# Designing a minibinder for a TetR-like domain

The binder covers a mostly helical surface of a TetR-like C-terminal domain-containing protein from Faecalibacillus. Aliphatic and aromatic side chains fill much of this patch, alongside charged groups and a short polar loop. The 88-residue minibinder meets it mainly with its first and fourth helices.

Target sequence: MFLSIVGESGYEIIKCMAYAFYDYATENKGIFEAMLWYNKYMIEEGNQVTHNTFDILFKILRKQNLSDETINHFIRTLRGFLEGYVLLVNRQAFGHPLSIQKSFDFSLNILINGVKNMEGK

Starting binder: SSEEMLEQLKELAEETLEEMAEKAGEELAEKFEYLKGAAEDVETIEDLKELLDEAQVVAEEYAEQYGPDESYVSLPIVYAMVKRQGRQ

Predicted starting complex, target first:
């Protein structure tokens, strides 16, 4: 019981970050777009881009009985989902009459449950 | 638990401030290091929120010098996480 409570707080903070990212990026579209252009520019010039927003989560995920390799794949997955999803939201690219927020919740839960199932493997 | 969440949010805030201090020039770096030290002494989510209010002011000076890089964007994201937790 005590150990399971600790494990759940790690995934709770990741969800909290995902929702905060969504809110920030949809409320600050110009800054978000500028950050993506800066990252693209740095990569095209052959420079390594730091991804501080997501790299902080690495230490949290190491507490979840996950290998470093699995954690790195998950962070790439989470980043791709969050940045891609918000980019499409900001461009009003979702045409299907599903709730944008409910689909975000659905997708995030798929990712969190997926990585949870990789613990101990 | 809310106690574990606060500790995790403090850790995120401290690491974000540390990274900004590492990238900033000497004057701003001293301000970020001071705020990181203050974050260690925070005992409530409301105190962390107040500290991050101050940090955001310093971060605006950072963005003027270095642009809105991911280190800058990480701070308001952590602040938004703290605000969400404070509503619980």
């Amino acid at each position: 019981m005590f150990l399971s409570i600790v494990g759940e707080s790690g995934y709770e903070i990741i969800k909290c970050m995902a929702y905060a990212f969504y809110d920030y990026a949809t409320e600050n579209k110009g800054i978000f777009e500028a950050m993506l252009w800066y990252n693209k520019y740095m990569i095209e010039e052959g420079n390594q881009v730091t991804h501080n927003t997501f790299d902080i989560l690495f230490k949290i995920l190491r507490k979840q009985n996950l290998s470093d390799e699995t954690i790195n794949h998950f962070i790439r997955t989470l980043r791709g989902f969050l940045e891609g999803y918000v980019l499409l939201v900001n461009r009003q690219a979702f045409g299907h009459p599903l709730s944008i927020q409910k689909s975000f919740d659905f997708s995030l839960n798929i990712l969190i449950n997926g990585v949870k199932n990789m613990e101990g493997k | 638990s809310s106690e574990e969440m606060l500790e995790q949010l403090k850790e995120l805030a401290e690491e974000t401030l540390e990274e900004m201090a590492e990238k900033a020039g000497e004057e701003l770096a001293e301000k970020f290091e001071y705020l990181k030290g203050a974050a260690e002494d925070v005992e409530t989510i409301e105190d962390l929120k107040e500290l991050l209010d101050e940090a955001q002011v310093v971060a605006e000076e950072y963005a003027e010098q270095y642009g809105p890089d991911e280190s800058y964007v990480s701070l308001p994201i952590v602040y938004a996480m703290v605000k969400r937790q404070g509503r619980q």

All structures and outcomes here are computed, and none has been checked by experiment. Each mutant is built from, and compared with, the best design so far, called the reference. Swaps always refer to binder residues.

## 1. What does V73->L do in helix 4?

Predicted binding is about the same, so the reference stands. Leucine rests against the target's Y24 and M35 just as valine does, suggesting room for either aliphatic side chain. Nearby, binder E70 gains a salt bridge to target R79, while binder S74 loses a hydrogen bond to target T53.

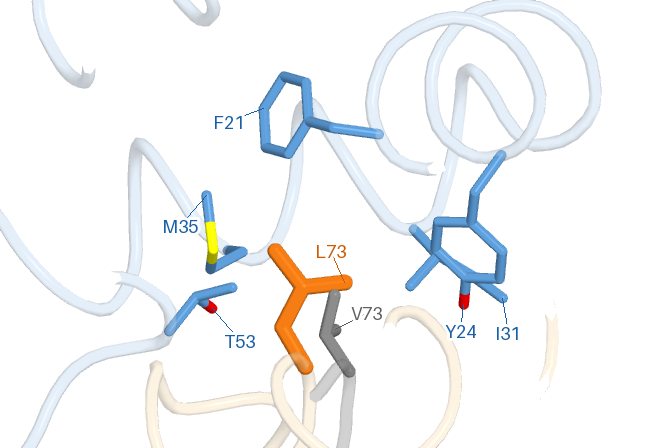
V73->L near target Y24 and M35, with the old side chain gray, the new one orange and target residues blue. Only one of the repeated predictions is pictured each time, with dashes for its possible hydrogen bonds; some don't hold up in repeat predictions, and the text doesn't count them.

## 2. How does E4->V fare in helix 1?

It leaves predicted binding essentially unchanged and is not kept. Glutamate only grazes the target's S9, whereas valine packs against it. A small contact with a polar residue at the interface's edge probably buries too little to matter.

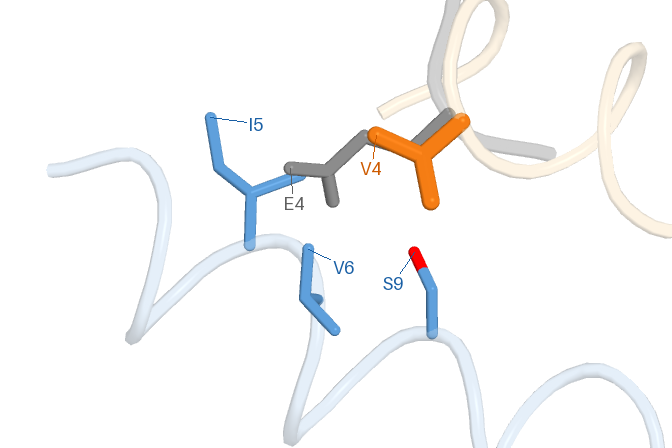
E4->V with target I5, V6 and S9.

## 3. What happens with E4->S and I77->F?

The result is a large predicted loss, and the pair is dropped. The mutant has no reliable placement on the target. In the reference, binder I77 in helix 4 fits against the target's F21 and Y24, where a rigid ring may be too bulky. Since position 4 accepts valine, I77->F is the likelier cause, though it is not tested alone.

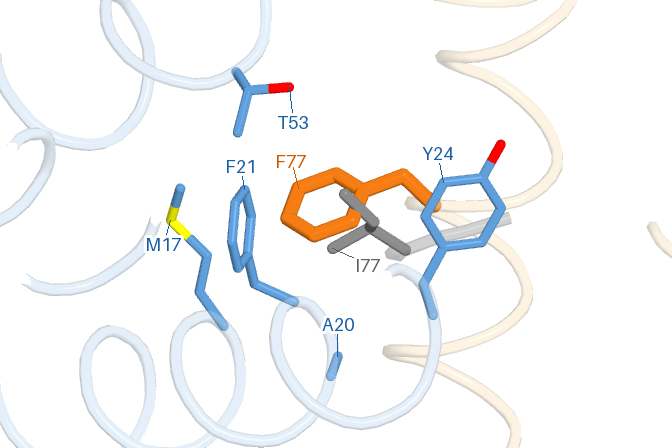
I77->F with target M17, A20, F21 and Y24.

## 4. What comes of Q8->R and E15->K in helix 1?

Predicted binding is weaker, and neither swap stays. Arginine keeps glutamine's contact with target I13 and adds a hydrogen bond to S9, but sits near the positive K63. Lysine touches target I56 but gives up glutamate's salt bridge to K59. Added positive charge probably suits this lysine-bearing edge poorly.

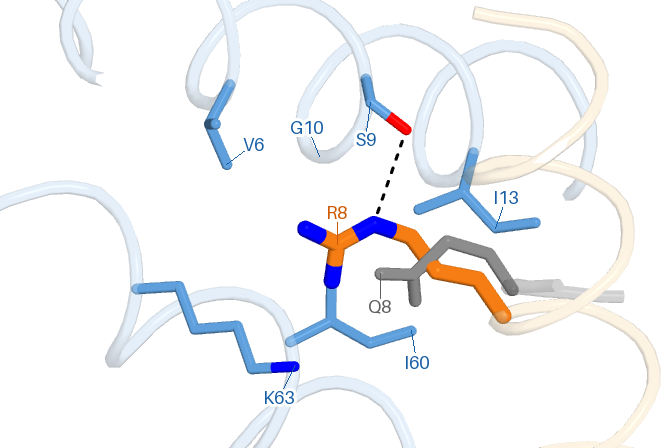
Q8->R with target S9, I13, I60 and K63.

## 5. How do E19->T and I77->Q turn out?

Predicted binding is much weaker, so the reference holds. No dependable complex emerges for inspection. The swaps remove a glutamate in helix 1 that hydrogen-bonds to target N52, and put a polar amide where isoleucine meets target F21 and Y24. Burying that amide could be costly, but either swap may contribute.

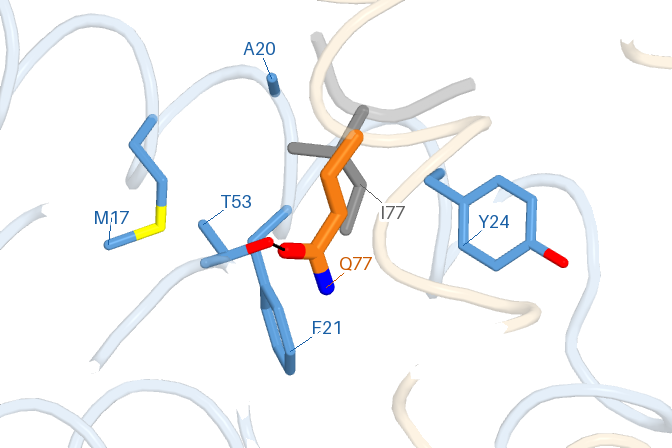
I77->Q with target M17, A20, F21 and Y24.

## 6. What is the effect of L12->K in helix 1?

This swap brings a large predicted loss and is discarded. Leucine lies against the target's I13 and I56, and with lysine the binder finds no convincing position. The likely reason is that a charged group loses its contact with water there and gets no partner in return.

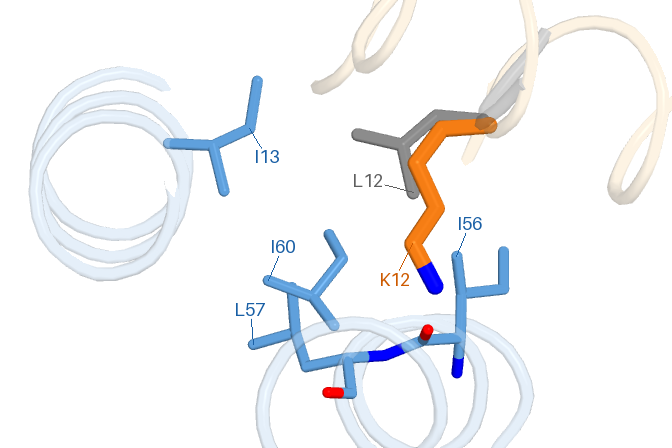
L12->K, laid onto the earlier design's pose, with target I13, I56 and I60.

## 7. What does E19->W do in helix 1?

Predicted binding is stronger, and this mutant becomes the reference. Glutamate's hydrogen bond to target N52 gives way to tryptophan packing across H51, D55 and I56. The broad ring plausibly buries more surface than the exposed polar contact does. Binder E70 also adjusts, hydrogen-bonding to the backbone of target T53.

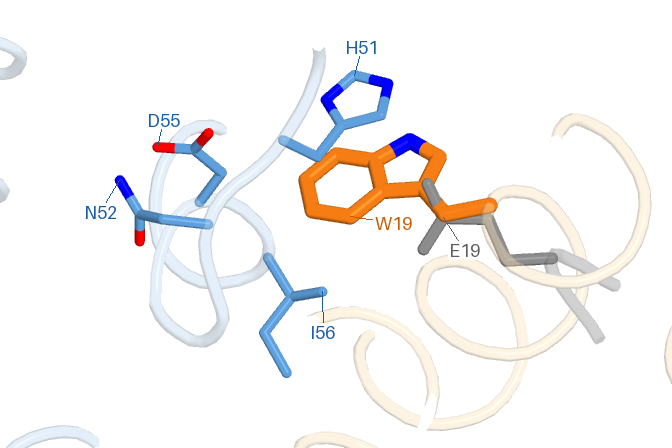
E19->W with target H51, N52, D55 and I56.

## 8. How do E11->W and Y66->F fare?

They give a predicted loss and are set aside. In helix 1, tryptophan trades a salt bridge with target K63 for packing on I56, K59 and I60, while binder L12 loses touch with I60. In helix 3, position 66 loses its backbone hydrogen bond to target Y38. Phenylalanine has the same backbone, so that probably reflects a small shift. Neither swap can be blamed individually.

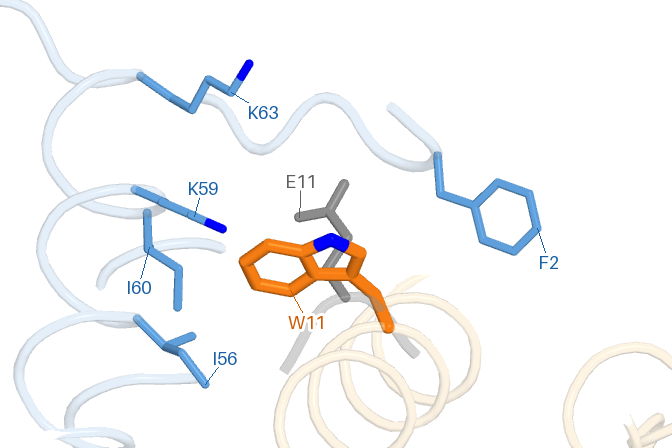
E11->W with target I56, K59, I60 and K63.

## 9. What happens with E11->S and R84->K?

Predicted binding holds about level, and the reference is retained. Serine gives up the salt bridge to target K63, and lysine in helix 4 hardly reaches target D23, arginine's former partner. Both bridges seem dispensable, perhaps because water competes for exposed charges.

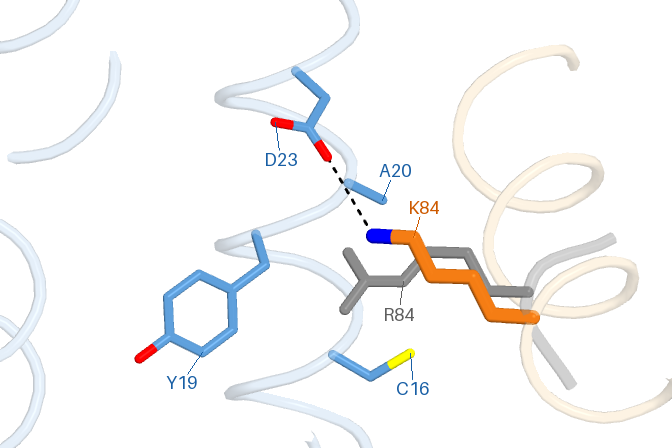
R84->K with target Y19, A20 and D23.

## 10. What comes of Y66->W and S74->G?

Predicted binding is weaker, and the pair is not carried forward. Tryptophan only brushes target Y38, without tyrosine's backbone hydrogen bond. Position 74 has little contact either way, skimming target T53, but glycine may destabilize helix 4. Both mutants at position 66 lose the same bond, though each carries a second swap.

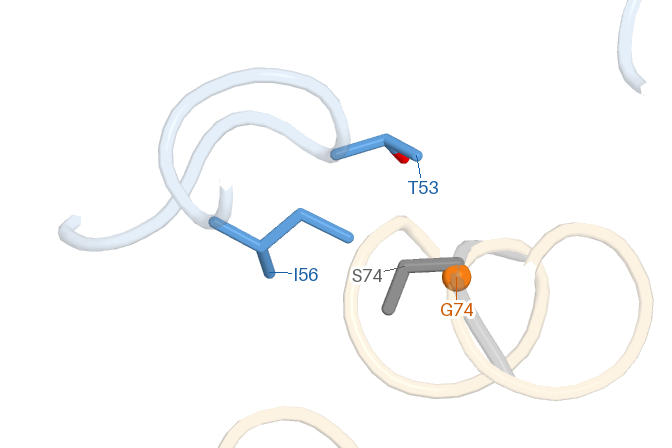
S74->G with target T53 and I56.

## 11. How do E11->L and A80->V turn out?

Together they give a predicted gain and form the new reference. Leucine exchanges the salt bridge with target K63 for packing on K59, whose long side chain is largely hydrocarbon. In helix 4, valine settles against target A20, which alanine scarcely reaches. Closer nonpolar packing probably helps, but the credit cannot be divided.

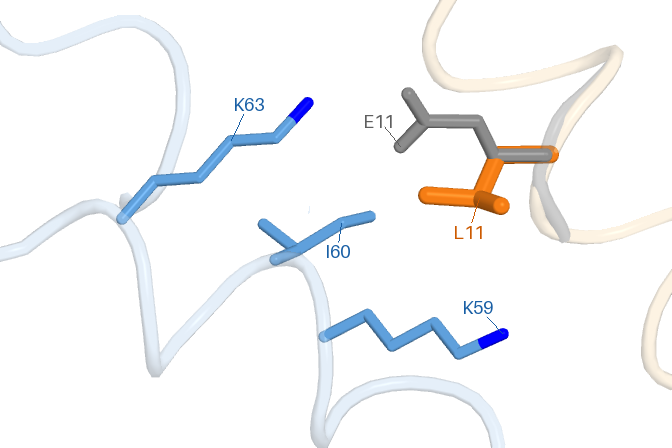
E11->L with target K59, I60 and K63.

## 12. What does D69->I do in the loop before helix 4?

Predicted binding is far weaker, and aspartate stays. Its packing against target Y38 does not explain why the mutant lacks a trustworthy docked structure. Aspartate often caps the start of a helix, so a branched, nonpolar replacement may disturb the binder's own shape.

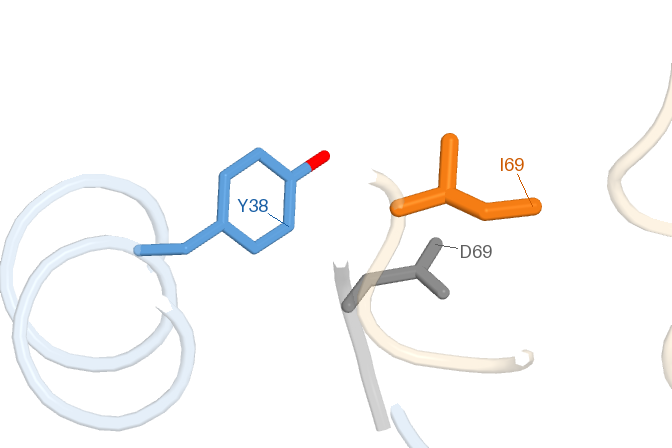
D69->I, laid onto the earlier design's pose, with target Y38.

## 13. What is the effect of E70->L and I77->F in helix 4?

A large predicted loss follows, and both are rejected. The mutant cannot be placed with confidence. Leucine cannot make glutamate's hydrogen bonds to target N39 and T53 or its salt bridge to R79. Phenylalanine must fit where isoleucine nestles among target M17, A20, F21 and Y24. Every mutant at position 77 fares this poorly, which casts suspicion there without clearing E70->L.

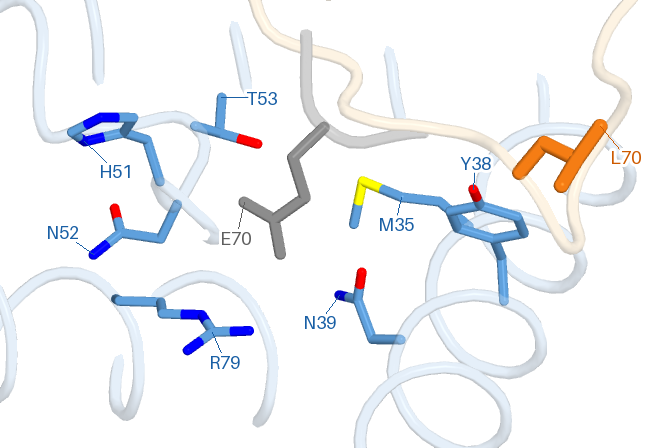
E70->L, laid onto the earlier design's pose, with target M35, N39, T53 and R79.

## 14. How do E70->W and V80->I fare in helix 4?

There is no clear change in predicted binding, so the reference remains. Tryptophan still packs on target M35 and hydrogen-bonds to N39. It loses the links to T53 and R79, but also removes a negative charge near target E83. Isoleucine extends valine's contact from target A20 to Y24. These effects may offset each other.

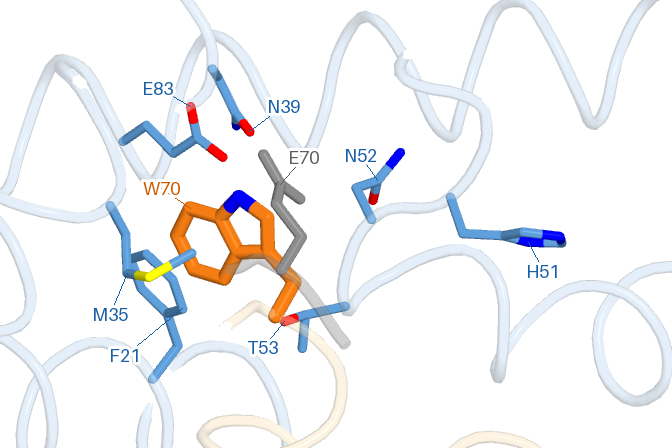
E70->W with target M35, N39, T53 and E83.

## 15. What happens with P76->N and V80->Y in helix 4?

Predicted binding is stronger, making this the reference. Asparagine keeps proline's contact with target Y24 and may let the helix form more regularly. Tyrosine reaches beyond target A20 to pack on D23 and Y24 and hydrogen-bond to E27 and N28. A ring with a polar tip seems well suited to this mixed surface, although neither swap is isolated.

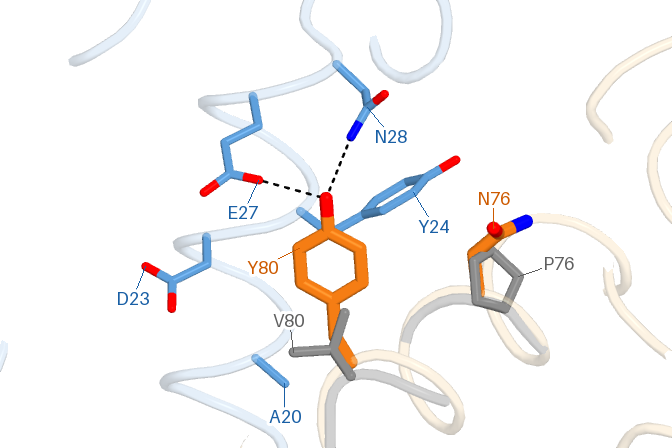
V80->Y and P76->N with target A20, D23, Y24, E27 and N28.

## 16. What comes of L12->E and E15->D in helix 1?

The outcome is a predicted loss, and neither is kept. Glutamate touches only target I56, whereas leucine also contacts I13 and I60. The shorter aspartate preserves the salt bridge to target K59 but loses the packing on I56 and K59. Together with L12->K, this suggests that position 12 tolerates charge of either sign poorly.

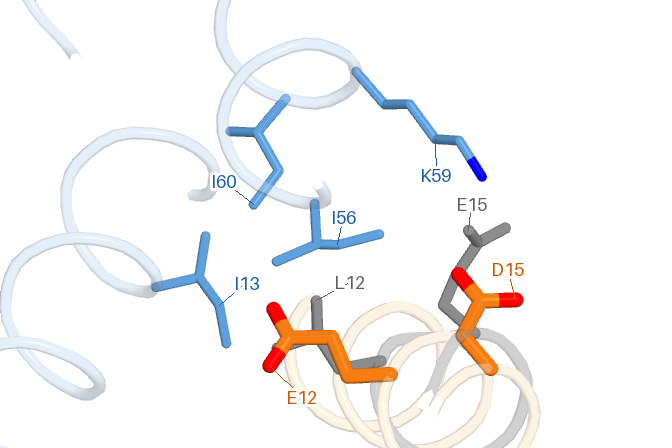
L12->E and E15->D with target I13, I56, K59 and I60.

## What does this target want from a binder?

The best design is mutant 15, carrying E11->L, E19->W, P76->N and A80->Y. Its predicted binding is far stronger than the starting design's.

Final binder: SSEEMLEQLKLLAEETLEWMAEKAGEELAEKFEYLKGAAEDVETIEDLKELLDEAQVVAEEYAEQYGPDESYVSLNIVYYMVKRQGRQ

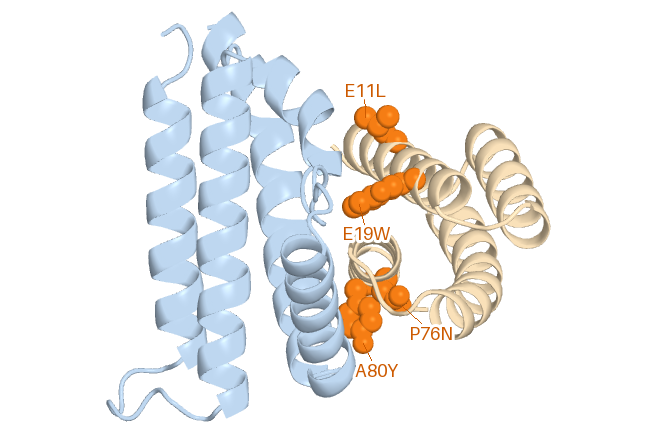
The final complex, with the target pale blue, the binder pale orange and side chains that differ from the start as orange spheres.

The predictions favor an aliphatic core: binder L12 against target I13, I56 and I60, and binder I77 against M17, A20 and F21. Position 73 accepts valine or leucine. Around this core they favor aromatic side chains, with W19 over the target's H51–T53 loop and, on the evidence of a paired swap, Y80 reaching E27 and N28. L11 and N76 also arrive in paired gains, so their own value is uncertain.

Among the binder's polar residues, the predictions favor keeping D69 in the loop and, more tentatively, E15 facing target K59 and Y66 beside Y38. Position 70 accommodates glutamate or tryptophan, both hydrogen-bonding to target N39. The salt bridges from positions 11 and 84 appear optional.

The clearest things to avoid are charge at position 12 and isoleucine at 69. Paired swaps also argue against a ring or amide at 77, glycine at 74, and added positive charge near the target's K59 and K63.